# Editing a nanobody against Trafficking protein particle complex subunit 2-like protein

The target is Trafficking protein particle complex subunit 2-like protein.

Target sequence: MAVCIAVIAKENYPLYIRSVPTENELKFHYTVHTSLDVVDEKISAMGKALVDQRELYLGLLYPTEDYKVYGYVTNSKVKFVMVVDSSNTALRDNEIRSMFRKLHNSYTDIMCNPFYNPGDRIHSRAFDTMVNSMMMQVC

Starting nanobody, numbered sequentially along its chain: QLQLVESGGGLVQAGGSMRLSCAASGSSSSSYKGWHRQAPGKQRELVAAIIRGFPILDDSVKGRFTISRDNTKNTVYLQMNSLKVEDTAVYYCARLAPSSVDEFYWGQGTQVTVSS

Here is the predicted structure of the unmutated complex.
């Protein structure tokens, strides 16, 4: 199961962040925001080839004792971060990749809404429902 | 070499206010500028940080503490309002090592004592 899902603006503020029930919210905010340095490092190491080939999935950014942190970046430099419990051995790379594609598709649908202002926080029940299913179904 | 110097600590009555400062000298490429505290007999805990320009705060201090920075002085501030006795601790300024998630550079610490 994913324990935290975040969508981070190009300017590094959260557009959306959701975690499992709130017993350690600061830890997930710390984990998400410190992971962005690793995202930037991976993008720099891959250089122009990543951008040109549209390889948006960054894979595992880093593990901790309790969690694995995965990253994904869009062409518009919006970052998706997913924190997964380390004990979840059933969640393989292909499932993580598929979950990020769903997040990206749903984000794109929101951006196509003419009443949505770019850079605004995500306030969408459909997006919430999709995120909630990822946090429940990934177990 | 990075050096971190905290100032502004001391004794204050409950309900009072205090501002801590942390000046950094030397080169720092870290996006993390944080305040941690350690009460007697407890582990050091994160209080507030600015990470890539975005502030995060522990729930116990939200609404009472504010973290800010002045990049021209390479200084981070912790404004503490409505202080409670349980805020008594040594407050440490922290930076992460470049591209690290768990390796910190620490200041010497400054004592904050809140009296009832």
């Amino acid at each position: 199961m994913a324990v935290c899902i975040a969508v981070i603006a190009k300017e590094n503020y959260p557009l959306y962040i959701r975690s499992v029930p709130t017993e350690n919210e600061l830890k997930f905010h710390y984990t998400v925001h410190t992971s962005l340095d690793v995202v930037d490092e991976k993008i720099s190491a891959m250089g122009k080839a990543l951008v040109d080939q549209r390889e948006l999935y960054l894979g595992l950014l880093y593990p901790t004792e309790d969690y694995k942190v995965y990253g994904y970046v869009t062409n518009s430099k919006v970052k998706f971060v997913m924190v997964v419990d380390s004990s979840n051995t059933a969640l393989r790379d292909n499932e993580i990749r598929s979950m990020f594609r769903k997040l990206h598709n749903s984000y794109t649908d929101i951006m196509c809404n003419p009443f949505y202002n770019p850079g605004d926080r995500i306030h969408s029940r459909a997006f919430d429902t999709m995120v909630n299913s990822m946090m429940m179904q990934v177990c | 070499q990075l050096q971190l110097v905290e100032s502004g600590g001391g004794l204050v009555q409950a309900g009072g206010s205090m501002r801590l400062s942390c000046a950094a000298s030397g080169s720092s490429s870290s996006s993390y500028k944080g305040w941690h505290r350690q009460a007697p007999g407890k582990q050091r805990e994160l209080v507030a940080a600015i990470i890539r320009g975005f502030p995060i705060l522990d729930d116990s201090v939200k609404g009472r503490f504010t973290i800010s920075r002045d990049n021209t002085k390479n200084t981070v501030y912790l404004q503490m309002n409505s202080l409670k006795v349980e805020d008594t601790a040594v407050y440490y300024c922290a930076r992460l090592a470049p591209s690290s998630v768990d390796e910190f550079y620490w200041g010497q610490g400054t004592q904050v004592t809140v009296s009832s």

Every structure and binding outcome discussed here is a computational prediction, not a measurement.

## Y32→T

Q: What happens when Y32→T replaces an aromatic ring in the binder's CDR1 loop with a short, branched side chain?

A: Predicted affinity decreases sharply. In the parent, Y32 rests against target Y30, whereas the mutant cannot be placed on the target with confidence. Threonine probably lacks the reach and surface to stand in for tyrosine.

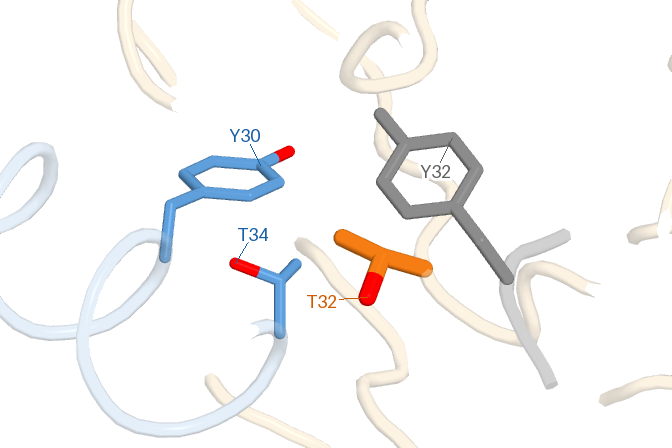
Y32→T near target Y30 and T34, with the old side chain in gray, the new one in orange and target residues in blue. These views use one predicted model apiece and draw its polar contacts as dashes; the description keeps to bonds found in a majority of the models.

## S100→G

Q: How does the binder respond to S100→G, which removes a small side chain from CDR3?

A: The predicted effect is strongly negative. No reliable complex emerges, although S100 has no lasting contact with the target in the parent. Contacts do not explain this result; perhaps glycine makes the loop too flexible.

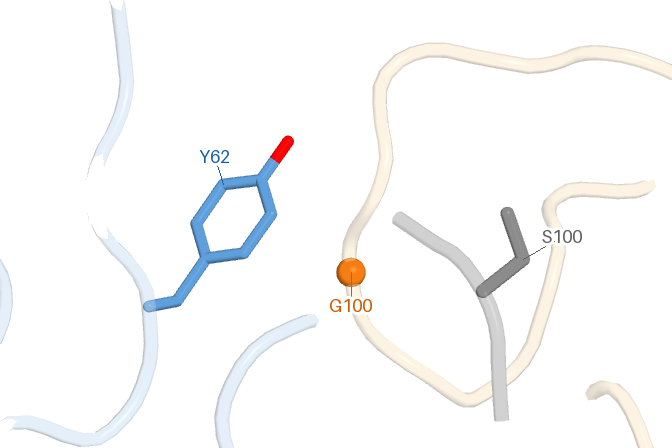
S100→G beside target Y62.

## Y32→N

Q: What if the binder's CDR1 tyrosine becomes a polar amide, Y32→N?

A: Predicted affinity again decreases greatly. The ring that meets target Y30 is gone, and the binding mode becomes uncertain. Asparagine and threonine can both form hydrogen bonds, so polarity alone seems unable to replace tyrosine here.

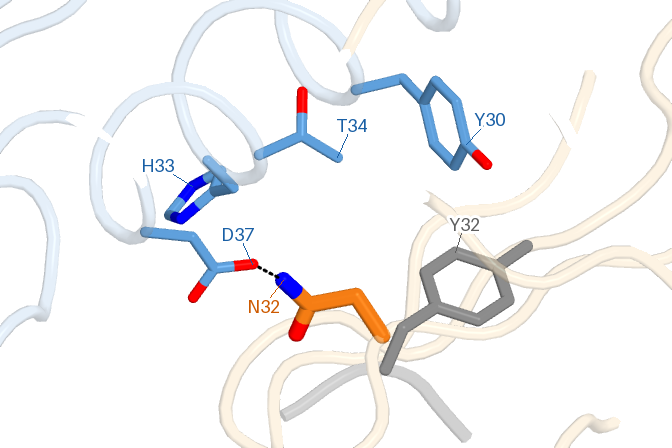
Y32→N with target Y30, H33, T34 and D37.

## S31→N/I51→V/F54→L/V101→S

Q: What comes of editing all three binder loops with S31→N/I51→V/F54→L/V101→S?

A: A large decrease in predicted affinity follows, with no dependable pose. In the parent, S31 hydrogen-bonds to target D37, I51 lies on target Y30, H33 and T34, F54 covers target Y13, P14 and H33, and V101 meets target Y62. The loss of nonpolar surface may matter, but no edit can be singled out.

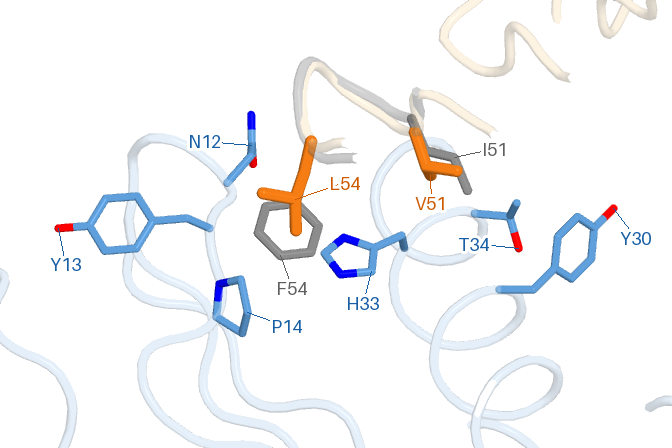
F54→L and I51→V, overlaid on the parent's pose, near target Y13, P14, Y30, H33 and T34.

## I51→H/F54→Y/I56→W/D58→V

Q: Suppose the edits all fall in the binder's CDR2, as I51→H/F54→Y/I56→W/D58→V. Which way does the prediction move?

A: The predicted effect is heavily negative, and the mutant finds no convincing position. The parent's I51, F54, I56 and D58 lie along the target helix from L26 to T34, with I56 against target L26, H29 and Y30. Bulkier rings may crowd this face, though the edits are not tested separately.

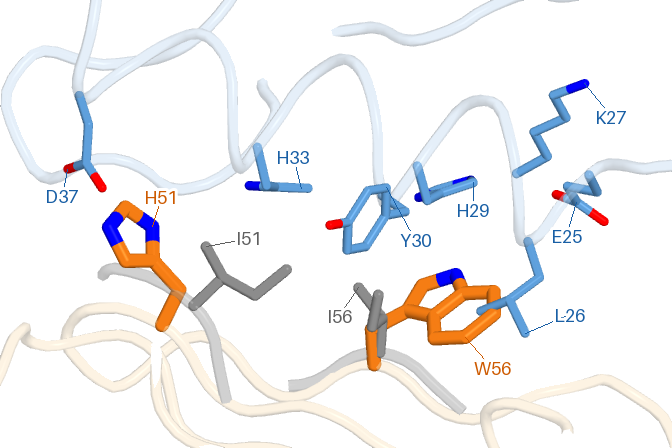
I56→W and I51→H, overlaid on the parent's pose, alongside target L26, H29, Y30 and H33.

## R52→E

Q: What does a charge reversal in the binder's CDR2, R52→E, do?

A: It decreases predicted affinity steeply. The parent's R52 forms salt bridges with target D37 and D40 and leans on target N12 and L36. Glutamate would relieve a like-charge encounter with target K79, but it would also face those aspartates. That repulsion plausibly explains why the mutant has no credible pose.

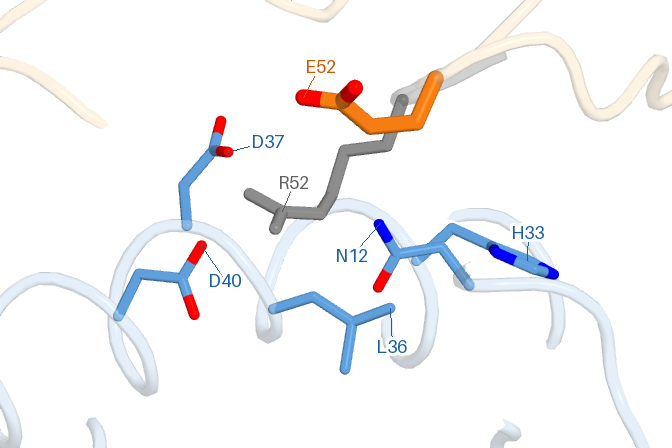
R52→E, overlaid on the parent's pose, among target N12, L36, D37 and D40.

## F54→L/L96→F/V101→Q/F104→I

Q: How does the binder fare with F54→L/L96→F/V101→Q/F104→I, spread over CDR2 and CDR3?

A: Predicted affinity decreases by a wide margin, and the complex is no longer well defined. The mutant gives up the F54 ring at target Y13, P14 and H33, and the F104 ring at target Y30. It also enlarges L96, near target Y30 and T34, and makes V101 polar beside target Y62. Any of these could contribute.

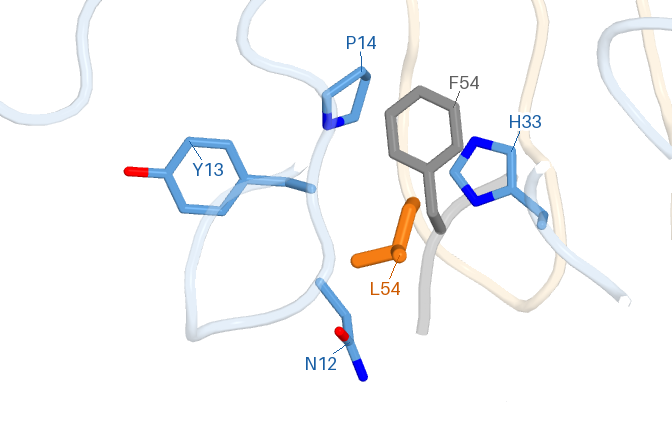
F54→L with target N12, Y13, P14 and H33.

## L96→W

Q: Consider L96→W on its own. What does a larger side chain do in the binder's CDR3?

A: Its predicted effect is strongly negative. L96 only brushes target Y30 and T34, yet with tryptophan no trustworthy pose remains. A light contact need not mean spare room, and the indole ring may simply not fit.

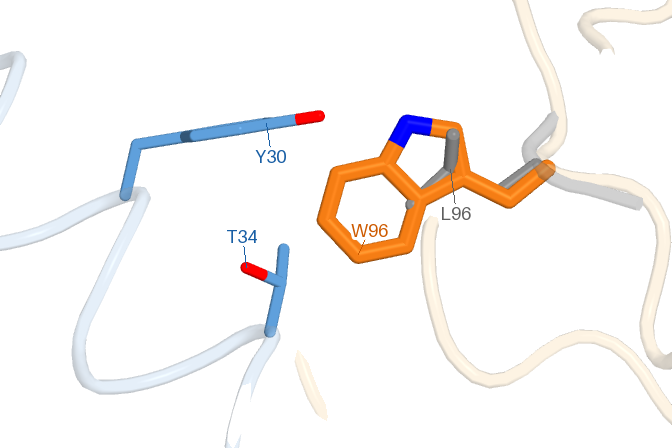
L96→W, overlaid on the parent's pose, by target Y30 and T34.

## S31→R/Y32→I/L57→V/D58→A

Q: What should we expect from S31→R/Y32→I/L57→V/D58→A in the binder's CDR1 and CDR2?

A: Predicted affinity decreases markedly, leaving the placement uncertain. The edits replace the serine bonded to target D37, the tyrosine against target Y30, and residues bordering target L26. The single mutants at binder Y32 suggest that losing this ring could be enough, though the other edits may add to the cost.

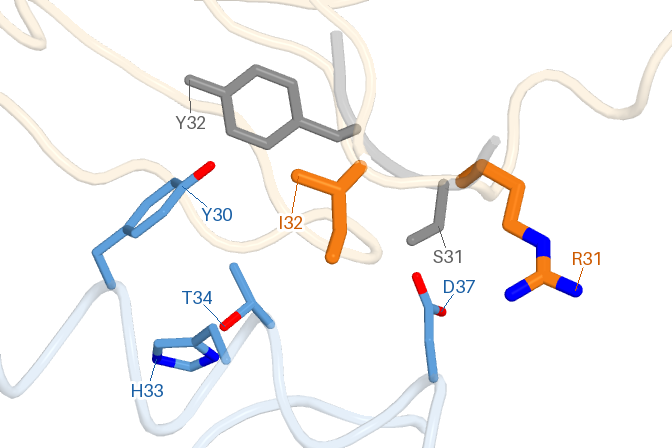
Y32→I and S31→R near target Y30, H33, T34 and D37.

## I51→V

Q: What difference does one carbon make when I51→V shortens a side chain in the binder's CDR2?

A: Predicted affinity increases, and this mutant becomes the parent. V51 keeps target H33 and T34 but lets go of target Y30, which binder L46 and L96 now engage. Binder V101 gains target T31, and binder R52 is no longer close to target K79. Binder F54 loses target Y13, and binder I56 loses target L26. The smaller side chain may let the whole binder settle more comfortably on the helix.

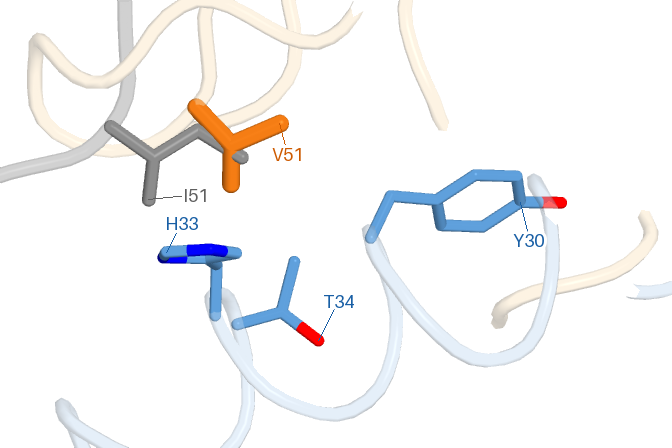
I51→V with target Y30, H33 and T34.

## S31→A/R52→W/L96→I/V101→T

Q: On the parent carrying V51, what follows from S31→A/R52→W/L96→I/V101→T?

A: The predicted effect is very negative, with no reliable bound arrangement. Tryptophan cannot reproduce the salt bridges from binder R52 to target D37 and D40, making that edit a reasonable suspect. However, the mutant also alters S31 near target T34 and D37, L96 on target Y30, and V101 against target T31, Y62 and T64, so the cause stays open.

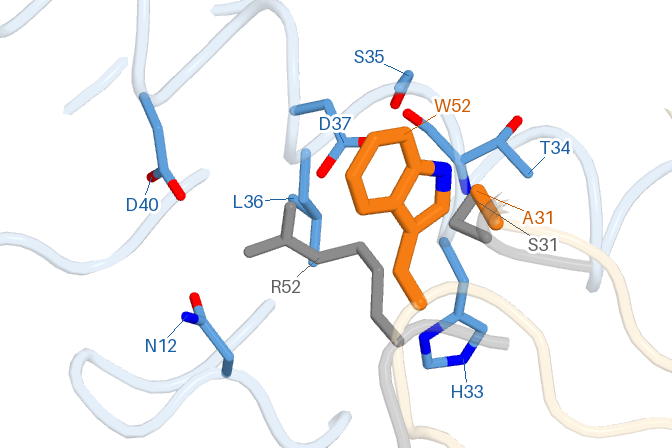
R52→W and S31→A, overlaid on the parent's pose, near target T34, L36, D37 and D40.

## Y32→W

Q: What happens if the binder's CDR1 trades one aromatic residue for another, Y32→W?

A: Predicted affinity decreases sharply. Y32 still meets target Y30 in the parent, but the mutant cannot be positioned with confidence. Taken with threonine and asparagine, this suggests that the site depends on tyrosine's particular size and shape.

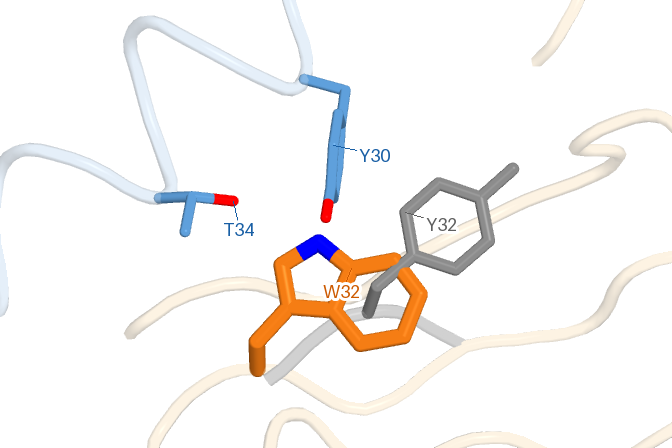
Y32→W beside target Y30 and T34.

## P98→L

Q: Does replacing a proline in the binder's CDR3, P98→L, change anything?

A: Yes, the predicted effect is positive, and L98 joins V51 in the parent. Neither proline nor leucine touches the target consistently, but binder S31 gains a backbone hydrogen bond to target D37. The benefit appears indirect, possibly because removing proline's constraint lets neighbouring loops adjust.

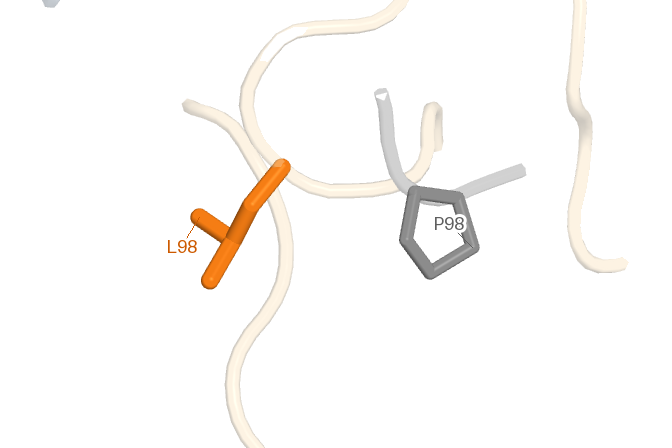
P98→L, with no target residue near enough to draw.

## S100→G with V51 and L98

Q: How does S100→G in CDR3 behave in this parent?

A: Predicted affinity decreases. The faint contact between binder S100 and target T34 disappears, as does the backbone hydrogen bond from binder V101 to target Y30. Glycine is unfavourable in both backgrounds, which suggests that serine helps hold the loop in shape.

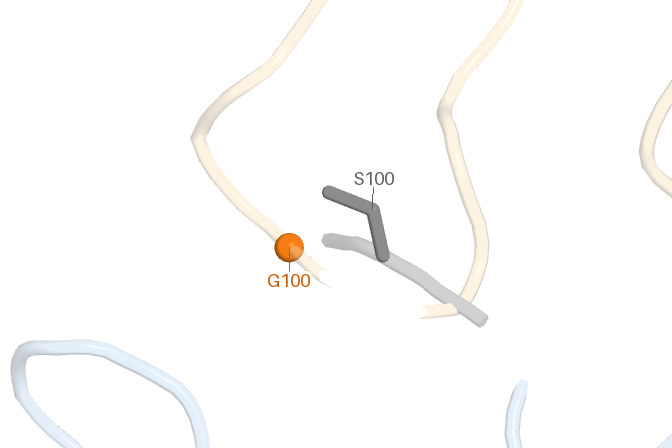
S100→G, with no target residue close enough to show.

## S31→M/Y32→W/D102→P/F104→P

Q: Where does S31→M/Y32→W/D102→P/F104→P, in CDR1 and CDR3, take the binder?

A: Predicted affinity decreases greatly, and no clear binding mode survives. In the parent, S31 hydrogen-bonds to target D37, D102 forms a salt bridge with target K27, and Y32 and, more lightly, F104 touch target Y30. Y32→W is already costly alone, and the prolines might also distort CDR3, but their share is unknown.

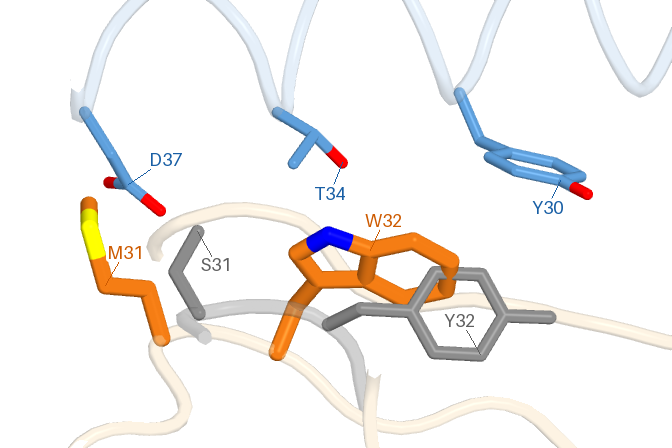
Y32→W and S31→M, overlaid on the parent's pose, with target Y30, T34 and D37.

## L57→E

Q: What is the result of adding a negative charge to the binder's CDR2 with L57→E?

A: The predicted effect is negative. Leucine and glutamate both merely graze target L26, so the contacts offer no explanation. An extra acid beside binder D58 and D59 could be unfavourable, but that is conjecture.

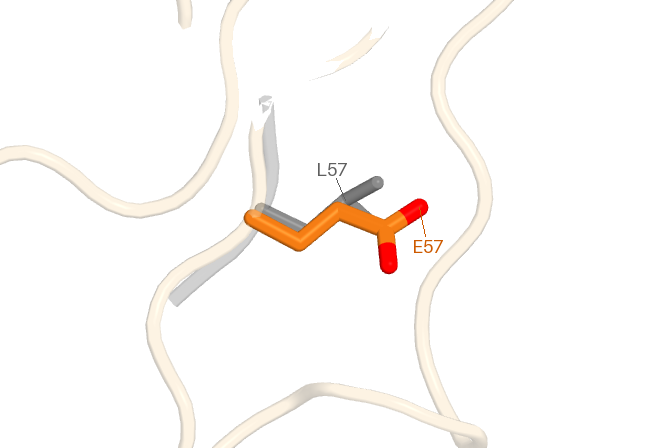
L57→E, with no target residue within drawing range.

## V51→Y

Q: How does an aromatic ring do in the binder's CDR2 when introduced by V51→Y?

A: It brings a large decrease in predicted affinity, and the pose becomes unreliable. The parent's V51 sits directly on target H33 and T34. Since valine also outperforms isoleucine, the space against this helix is probably too tight for tyrosine.

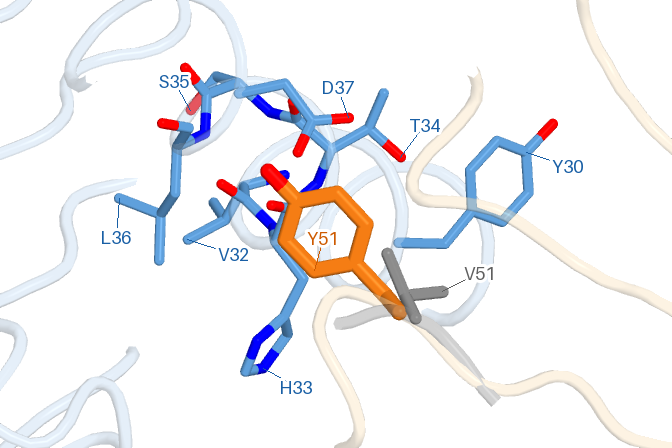
V51→Y, overlaid on the parent's pose, near target Y30, H33, T34 and D37.

## K33→T/I56→L/L57→Y/S99→L

Q: What do the edits K33→T/I56→L/L57→Y/S99→L, across all three binder loops, add up to?

A: Predicted affinity increases, and all four are kept. In CDR2, L56 retains target H29 and Y30 and adds H33, while in CDR3, L99 rests on target Y62, which serine only skims. Binder Y57 stays marginal at target L26, and binder position 33 has no stable contact before or after.

Elsewhere, binder V101 gains target K27, although binder D102 nears the like-charged target D66 and binder S31 loses its backbone hydrogen bond to target D37. Fuller nonpolar packing may outweigh these costs, but no single edit can take the credit.

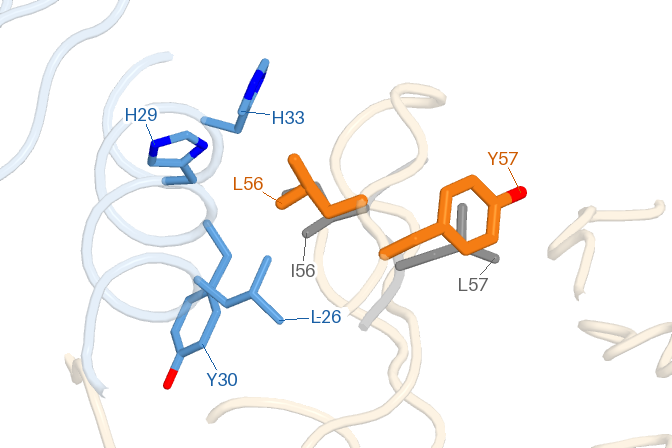
I56→L and L57→Y with target L26, H29, Y30 and H33.

## The resulting design and what the target wants

The best design carries K33→T/I51→V/I56→L/L57→Y/P98→L/S99→L, and its predicted affinity is far higher than that of the starting nanobody.

Final sequence: QLQLVESGGGLVQAGGSMRLSCAASGSSSSSYTGWHRQAPGKQRELVAAIVRGFPLYDDSVKGRFTISRDNTKNTVYLQMNSLKVEDTAVYYCARLALLSVDEFYWGQGTQVTVSS

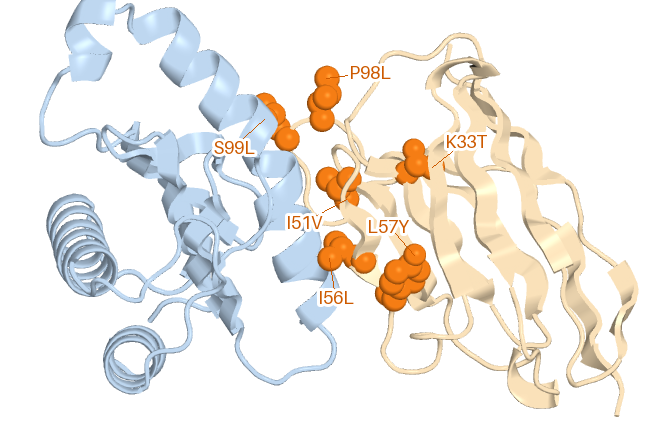
The whole final complex, with the target in pale blue, the binder in pale orange and side chains that differ from the start as orange spheres.

The predictions favor a closely fitted, largely nonpolar surface along the target helix from L26 to D40. Target Y30 is its centre, met by binder Y32, L56, L96 and framework L46, and by a backbone hydrogen bond with binder V101. A compact valine at binder position 51 suits target H33 and T34. Binder F54 lays a ring on target P14 and H33, and binder L99 offers an aliphatic side chain to target Y62, though neither position is tested alone.

Around that surface, the modelled interface pairs complementary polar groups: positive binder R52 with target D37 and D40, small, hydrogen-bonding binder S31 with target D37, and negative binder D102 with target K27. Away from direct contact, leucine is preferred to proline at binder position 98.

In the binder, the predictions argue against swapping Y32 for either a smaller or a larger residue, placing bulky rings at 51 or 96, introducing glutamate at 52 or 57, and putting glycine at 100.